# Fitting a minibinder to a PTS EIIA domain

The target is a PTS EIIA type-1 domain-containing protein from Tumebacillus, and the sequence here may cover just one domain of it.

Target sequence: MSLIIRQATLQDFAPIHKLLTTAGLSTAGLGDHIQNYLAVENPNEGKIVGTVGLEIYTEHERLYGLMRSLVLENSTLQAKMGMELLRLFFAYAETKELMALYLFTKSTGIDLFIHMGFSTVEADALPACISQSPSFLAYEGQEITAMVHAYKSTTYPHGHVDIVGN

The site consists of a strand near the target's N-terminus and a neighboring helix that carries both hydrophobic and charged side chains. Against it sits a 69-residue minibinder.

Starting binder: RIKVSLKPASGSVSKARFEEIKRAVRRVMKSRGLTDLGRPENIEEFFRVAARLLRRYGLSDVLFIFQYD

A model of the two together, with the target as the first chain:
Amino acid sequence: MSLIIRQATLQDFAPIHKLLTTAGLSTAGLGDHIQNYLAVENPNEGKIVGTVGLEIYTEHERLYGLMRSLVLENSTLQAKMGMELLRLFFAYAETKELMALYLFTKSTGIDLFIHMGFSTVEADALPACISQSPSFLAYEGQEITAMVHAYKSTTYPHGHVDIVGN
Amino acid sequence: RIKVSLKPASGSVSKARFEEIKRAVRRVMKSRGLTDLGRPENIEEFFRVAARLLRRYGLSDVLFIFQYD
């Protein structure tokens, strides 16, 4: 079977939206970020069978990424394409000049993302643009773990050491 | 095998514009020695280089197609 991974286009909104709702995932913010999604296509059927998305937020002139909406429609596709999709996604994210890339995962995903160069991060250490994102808010109250991969040295944009409210 | 090709993102992209972008991408790929796409690290470097070129020429104009057989 031939499968394609490519950037998503606006024409992919409806099928990606359906993949997310079928998987029980939030579709909040999808329209605003769809052009930074990757799509997995079965070209013989013209069908979208998987996706993963990048949301980019700006805070104090710095860019922060959020990986979300990782879905492949069945376990056979997950076994065949899951790592290739993530590999291409991380390469795609590297081109975006982000300070860091964040994700939220259940405990079963932590070891995978550690192997891919992520570390766990406490929710109170997230940039505000990430902690106030539709994706984070949609999972509030659920047992999720935030993880981060830093691309650039953190200059201390918040000045936490010198804040008056010590 | 993994095949990598380009496709117009929409029907509004002219044939001349698309061919110009294809030539630019091929030139950069060749200059970077990215001729063996069967290796995973080459695919990642290809995507990084191509994405930077697409940002320069209008990313919405072209899709990168990674075909797995």

The binder's second strand runs along the target's strand, with binder F66 and Y68 making backbone hydrogen bonds to target I5 and L3. The binder's second helix lies against the target's helix from R87 to T95.

All structures and binding effects here are computed predictions, and none has been measured in an experiment. Each step edits the parent, meaning the best binder so far, and is judged against it.

## The paired strands

Step 1 makes F66→I and Q67→G, which render the binder far less sticky in the prediction. In the parent, F66 rests against target L88, while Q67 hydrogen-bonds to target S2 and touches target I4. The variant has no reliable pose. A smaller hydrophobic group beside a flexible glycine may loosen the strand, but the two effects cannot be separated.

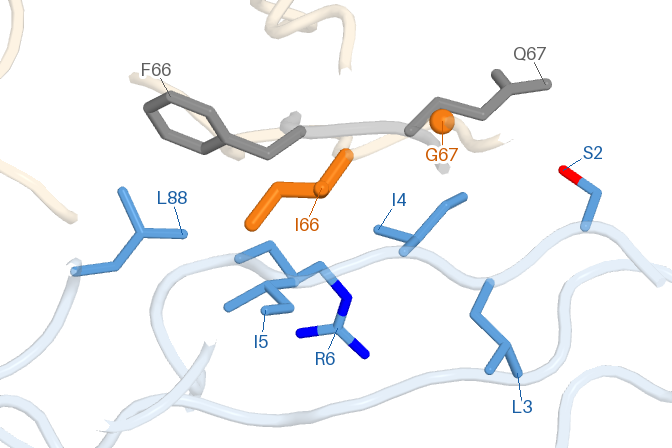
F66→I and Q67→G laid onto the parent's pose, with old side chains in gray, new ones in orange and target residues, including S2, I4, I5 and L88, in blue. Only one of the repeated predictions is pictured each time, with dashes for its possible hydrogen bonds; the description keeps to bonds found in a majority of the models.

In step 2, the effect of D69→H on predicted binding is a large reduction. D69, the binder's last residue, hydrogen-bonds to target S2. Histidine is bulkier and lacks the negative charge, so it may suit that spot poorly, though its placement is too uncertain to tell.

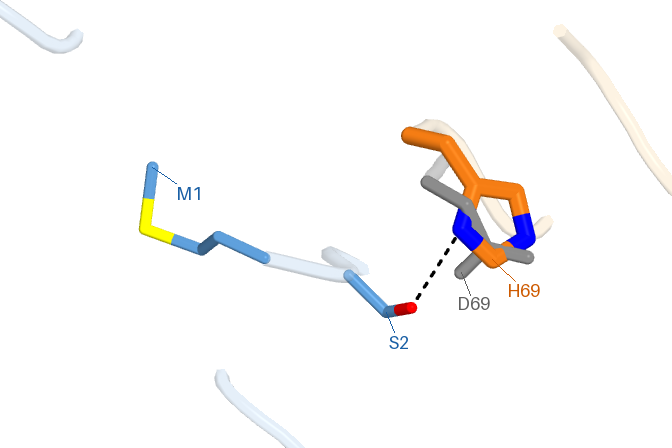
D69→H beside target M1 and S2.

## The middle of the helix and the neighboring strand

Step 3 tries F47→L, and with this edit the binder is expected to underperform the parent. Binder F47 lies against target A91 and Y92. Leucine keeps the hydrophobic character, yet the variant cannot be placed with confidence, which suggests that the ring's size or flat shape matters.

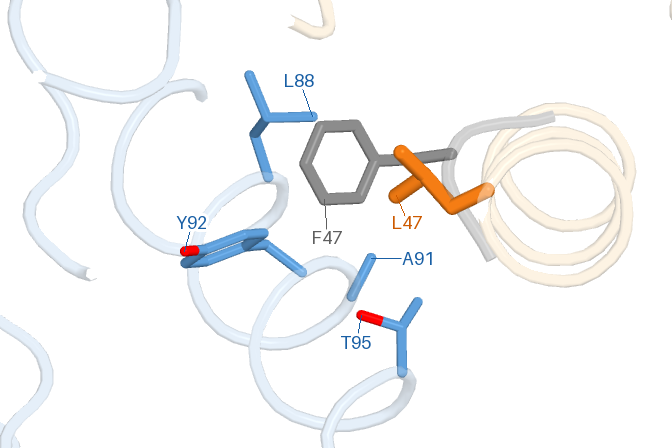
F47→L near target L88, A91, Y92 and T95.

The R48→F variant in step 4 loses predicted affinity. Binder R48 lies along target E94 and T95 and forms a salt bridge with that glutamate. No dependable pose emerges, but phenylalanine cannot supply the charge pairing, a likely cost.

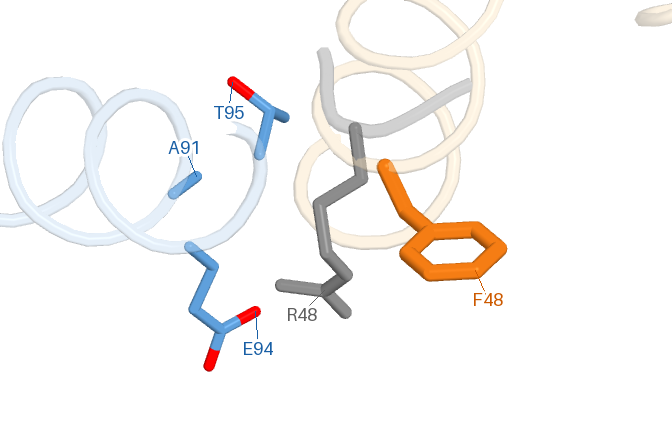
R48→F laid onto the parent's pose, with target A91, E94 and T95.

Step 5 combines F47→M and Q67→E, a change that seems to hurt modelled binding. A flexible chain replaces the ring against target A91 and Y92, and an acid replaces the amide bonded to target S2. Either could be responsible, and the new contacts are uncertain.

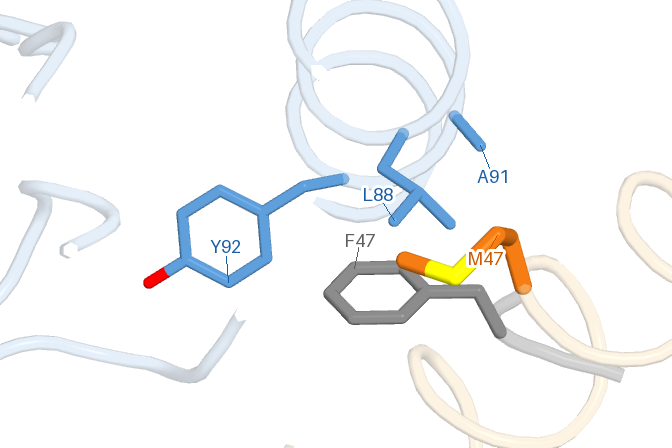
F47→M laid onto the parent's pose, with target L88, A91 and Y92.

In step 6, F66→M and D69→S are predicted to leave the binder much less sticky. The parent uses these positions to reach target L88 and S2. Methionine is still hydrophobic and serine can still hydrogen-bond, but the variant finds no convincing pose, so broad chemical similarity may not be enough.

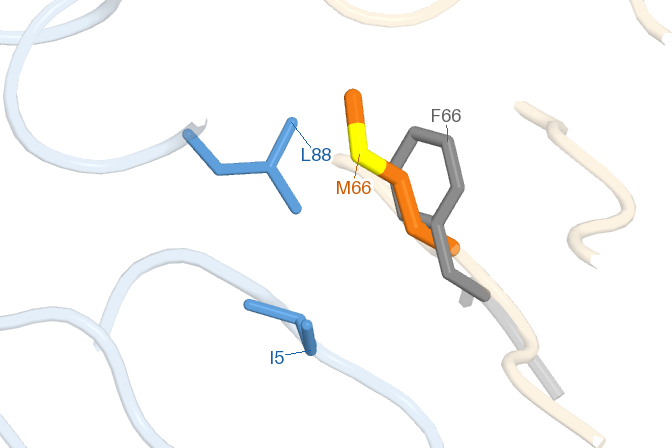
F66→M beside target I5 and L88.

Step 7 pairs I2→N with F47→G, and the computed effect on binding is a reduction. Binder I2 only grazes target E84, while glycine at 47 removes the whole side chain that meets target A91 and Y92. Lost packing would fit the other edits at 47, although the pose is unresolved and I2→N may contribute. The starting design remains the parent.

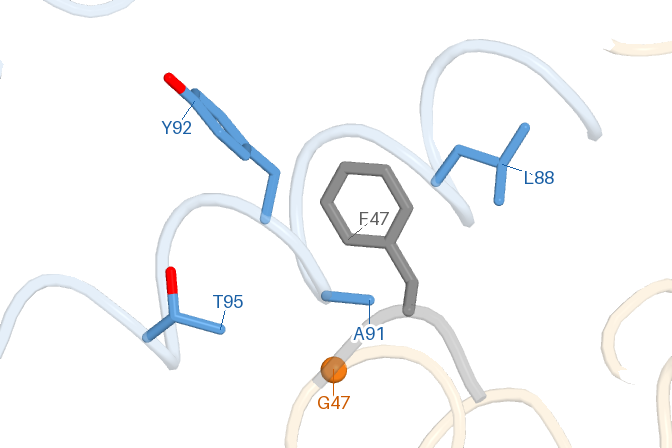
F47→G laid onto the parent's pose, with target L88, A91, Y92 and T95.

## The ends of the strand and the helix tip

Step 8 brings L63→M and F64→I. As long as both are included, the binder is expected to outbind the parent. Binder L63 touches target T9, whereas M63 settles against target R6. Position 64 keeps its backbone hydrogen bond to target Q7, and isoleucine's preference for strands may support it.

The helix contacts adjust too: binder R48 gains target A91 and binder R52 gains target T95, while binder F47 and A51 lose their packing on those same residues, respectively. Neither edit can be credited alone, and both carry forward.

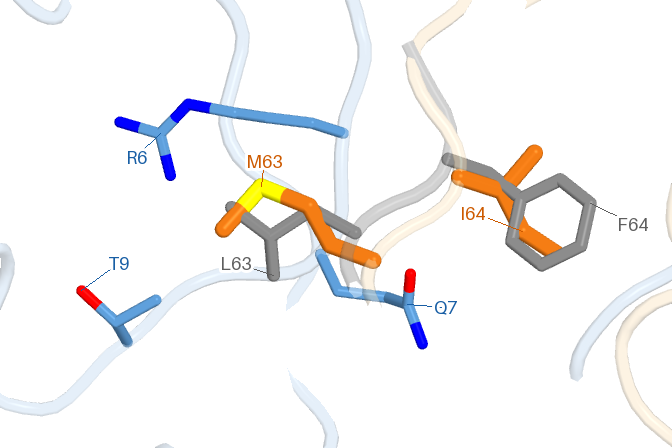
L63→M and F64→I alongside target R6, Q7 and T9.

In step 9, the variant with R55→K and Q67→E loses predicted affinity. Binder R55 hydrogen-bonds to the backbone of target T95, despite the nearby positive charge of target K96. Lysine trades that bond for a salt bridge with target E97. Meanwhile, binder E67 loses the bond to target S2 and only brushes target L3 and I4. The new charge pair apparently does not cover these losses.

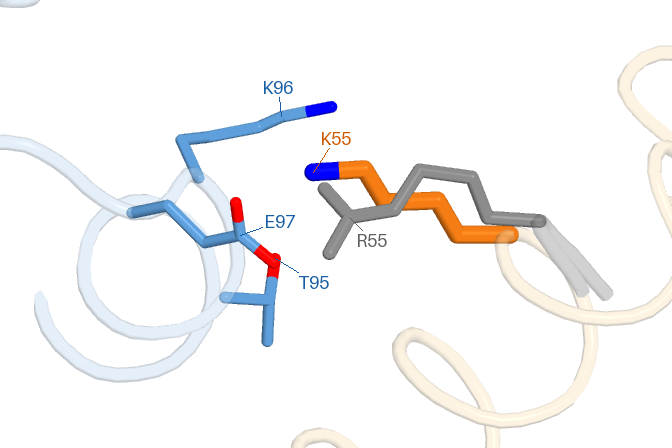
R55→K near target T95, K96 and E97.

Step 10 makes F47→K and Y68→W, which seem to hurt modelled binding badly. In this parent, F47 nestles among target L38, L88 and Y92, and Y68 rests on target I5, M81 and E84. Lysine would bring charge into a hydrophobic patch, and tryptophan may be too large for its site. Without a trustworthy pose, both ideas remain inferences.

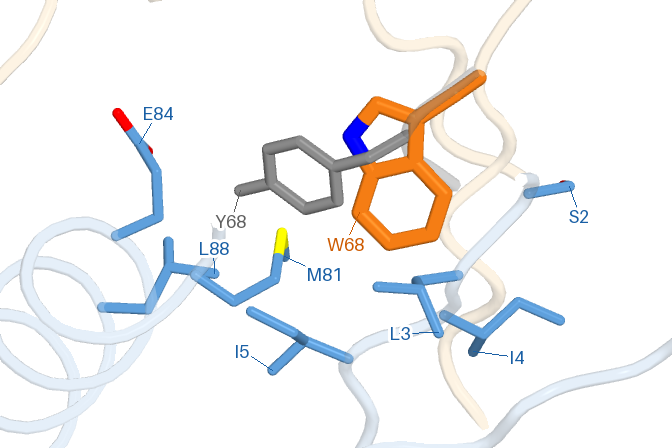
Y68→W laid onto the parent's pose, with target residues including L3, I5, M81 and E84.

In step 11, R55→M and Y68→R make the binder far less sticky in the prediction. Methionine cannot donate arginine's hydrogen bond to target T95, and arginine lacks tyrosine's ring for covering target I5 and M81. It could in principle pair with target E84, but no reliable pose supports that.

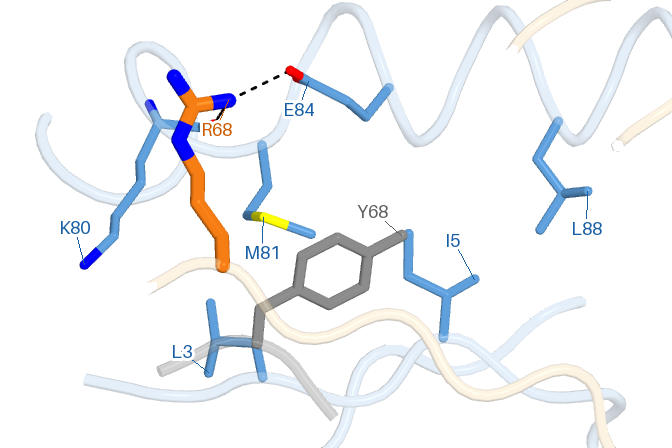
Y68→R among target residues including I5, K80, M81 and E84.

Step 12 introduces K7→R and M63→H, and the effect on predicted binding is a large improvement. Binder H63 lies against target Q7, where methionine leaned on target R6. Binder K7 has no steady contact, and its replacement comes close to target R6, a like charge that would normally repel it. These contacts do not readily explain so large a gain. Both edits enter the parent.

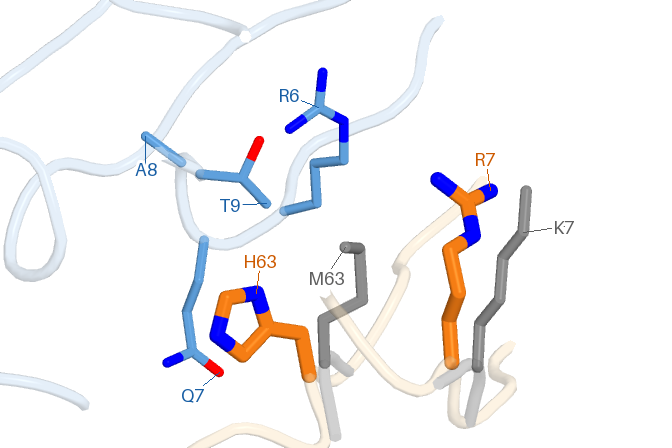
M63→H and K7→R with target R6, Q7, A8 and T9.

## Around target T95 and L88

Step 13 tries R52→Y with Q67→V, and a binder carrying both is expected to fall far behind the parent. Binder R52 hydrogen-bonds to the backbone of target E94 and touches target T95, while binder Q67 bonds to target S2. Valine cannot make the latter bond and tyrosine may not reproduce the former, though the variant's placement is uncertain.

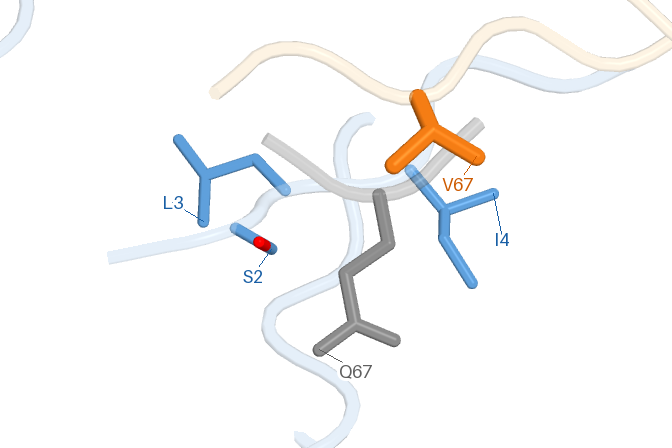
Q67→V beside target S2, L3 and I4.

The R55→L variant in step 14 loses a great deal of predicted affinity. Arginine bonds to the backbone of target T95, but leucine sits on target L88, A91 and Y92 in a shifted pose. Binder F47 leaves target Y92 for target E84 and R87, and binder R52 replaces R48 against target A91. R55 probably helps hold the helix in register, so a new hydrophobic contact can come at the expense of a better arrangement.

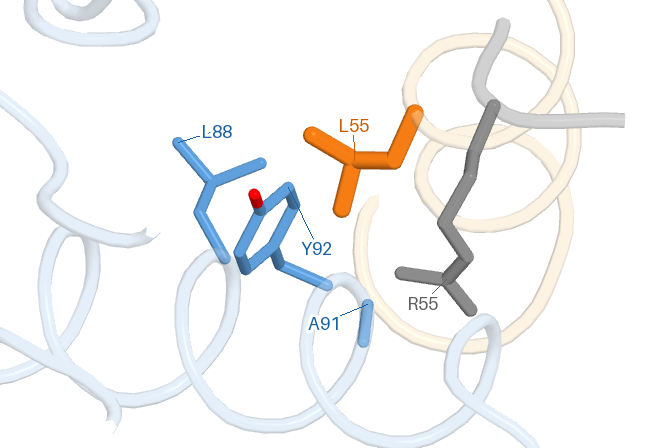
R55→L with target L88, A91 and Y92, the parent laid onto the new pose.

Step 15 combines S10→N and F66→G, which seem to hurt computed binding severely. Binder position 10 has no steady contact before or after. G66 keeps the backbone bond to target I5 but gives up the ring's packing on target I5 and L88. Binder Q67 and Y68 also lose their packing on target I4 and I5, and binder R52 loses its bond to target E94. New contacts with target K80 and E84 apparently do not compensate, suggesting that backbone pairing needs side-chain support.

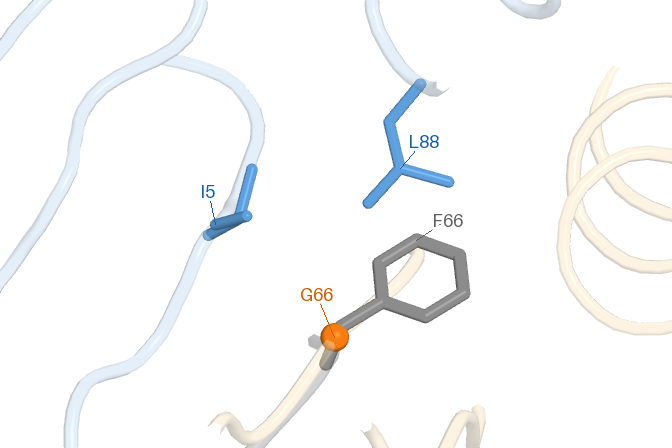
F66→G beside target I5 and L88.

In step 16, A51→T is predicted to make the binder stickier. Alanine hardly reaches target T95, while threonine fits against both target Y92 and T95. Binder F47 also picks up target L38, and binder R55 adds a hydrogen bond to target T95. The slightly larger side chain probably fills a gap between the helices, and it carries forward.

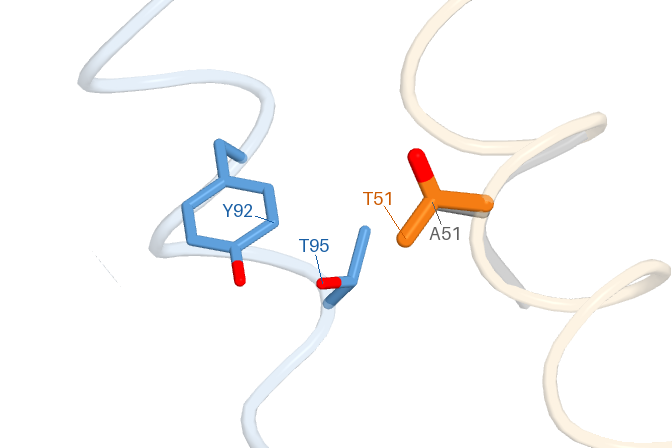
A51→T next to target Y92 and T95.

## The binder's first loop and helix

Step 17 makes S10→N and F18→V, and the effect on predicted binding is about neutral. Neither position contacts the target steadily in either design, and the parent stays. This also points to F66→G as the likelier cause of the loss in step 15.

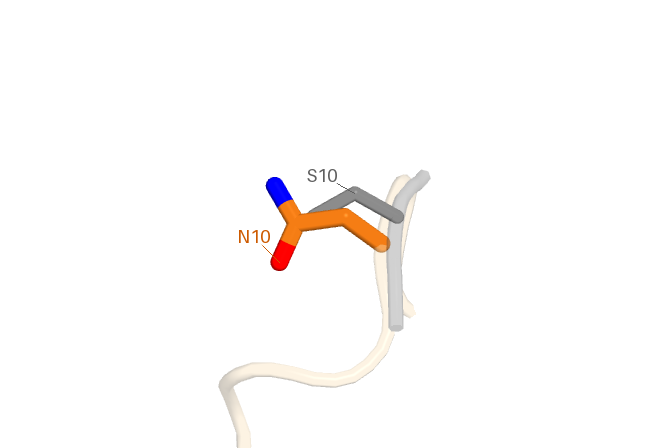
S10→N, with no target residue close enough to draw.

## What this target wants

The best design comes from step 16. It differs from the start by K7→R, A51→T, L63→H and F64→I, and is predicted to bind far better, with a confidently modelled interface.

Final binder: RIKVSLRPASGSVSKARFEEIKRAVRRVMKSRGLTDLGRPENIEEFFRVATRLLRRYGLSDVHIIFQYD

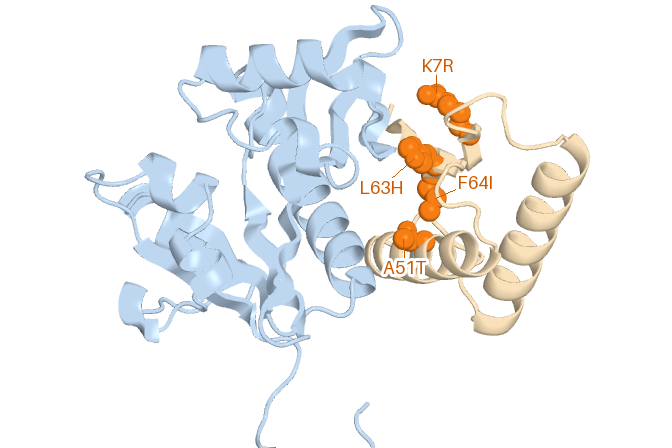
The final complex, with the target in pale blue, the binder in pale orange and side chains that differ from the start as orange spheres.

Along the strand, the predictions favor backbone pairing supported by aromatic rings: binder F66 on target I5 and L88, and binder Y68 on target I5, M81 and E84. They also favor keeping the polar Q67 and D69, which both bond to target S2. There is more room for change at binder positions 7, 63 and 64, although arginine, histidine and isoleucine there each arrive in paired edits.

On the binder's helix, the predictions favor aromatic F47 in the patch formed by target L38, L88, A91 and Y92, and a compact threonine at 51. Arginines complete that face, with R48 forming a salt bridge to target E94, and R52 and R55 bonding to the target's backbone at E94 and T95.

The changes they discourage are shrinking the rings at 47 and 66, disturbing the polar contacts with target S2, and swapping the arginines at 48 or 55 for hydrophobic side chains.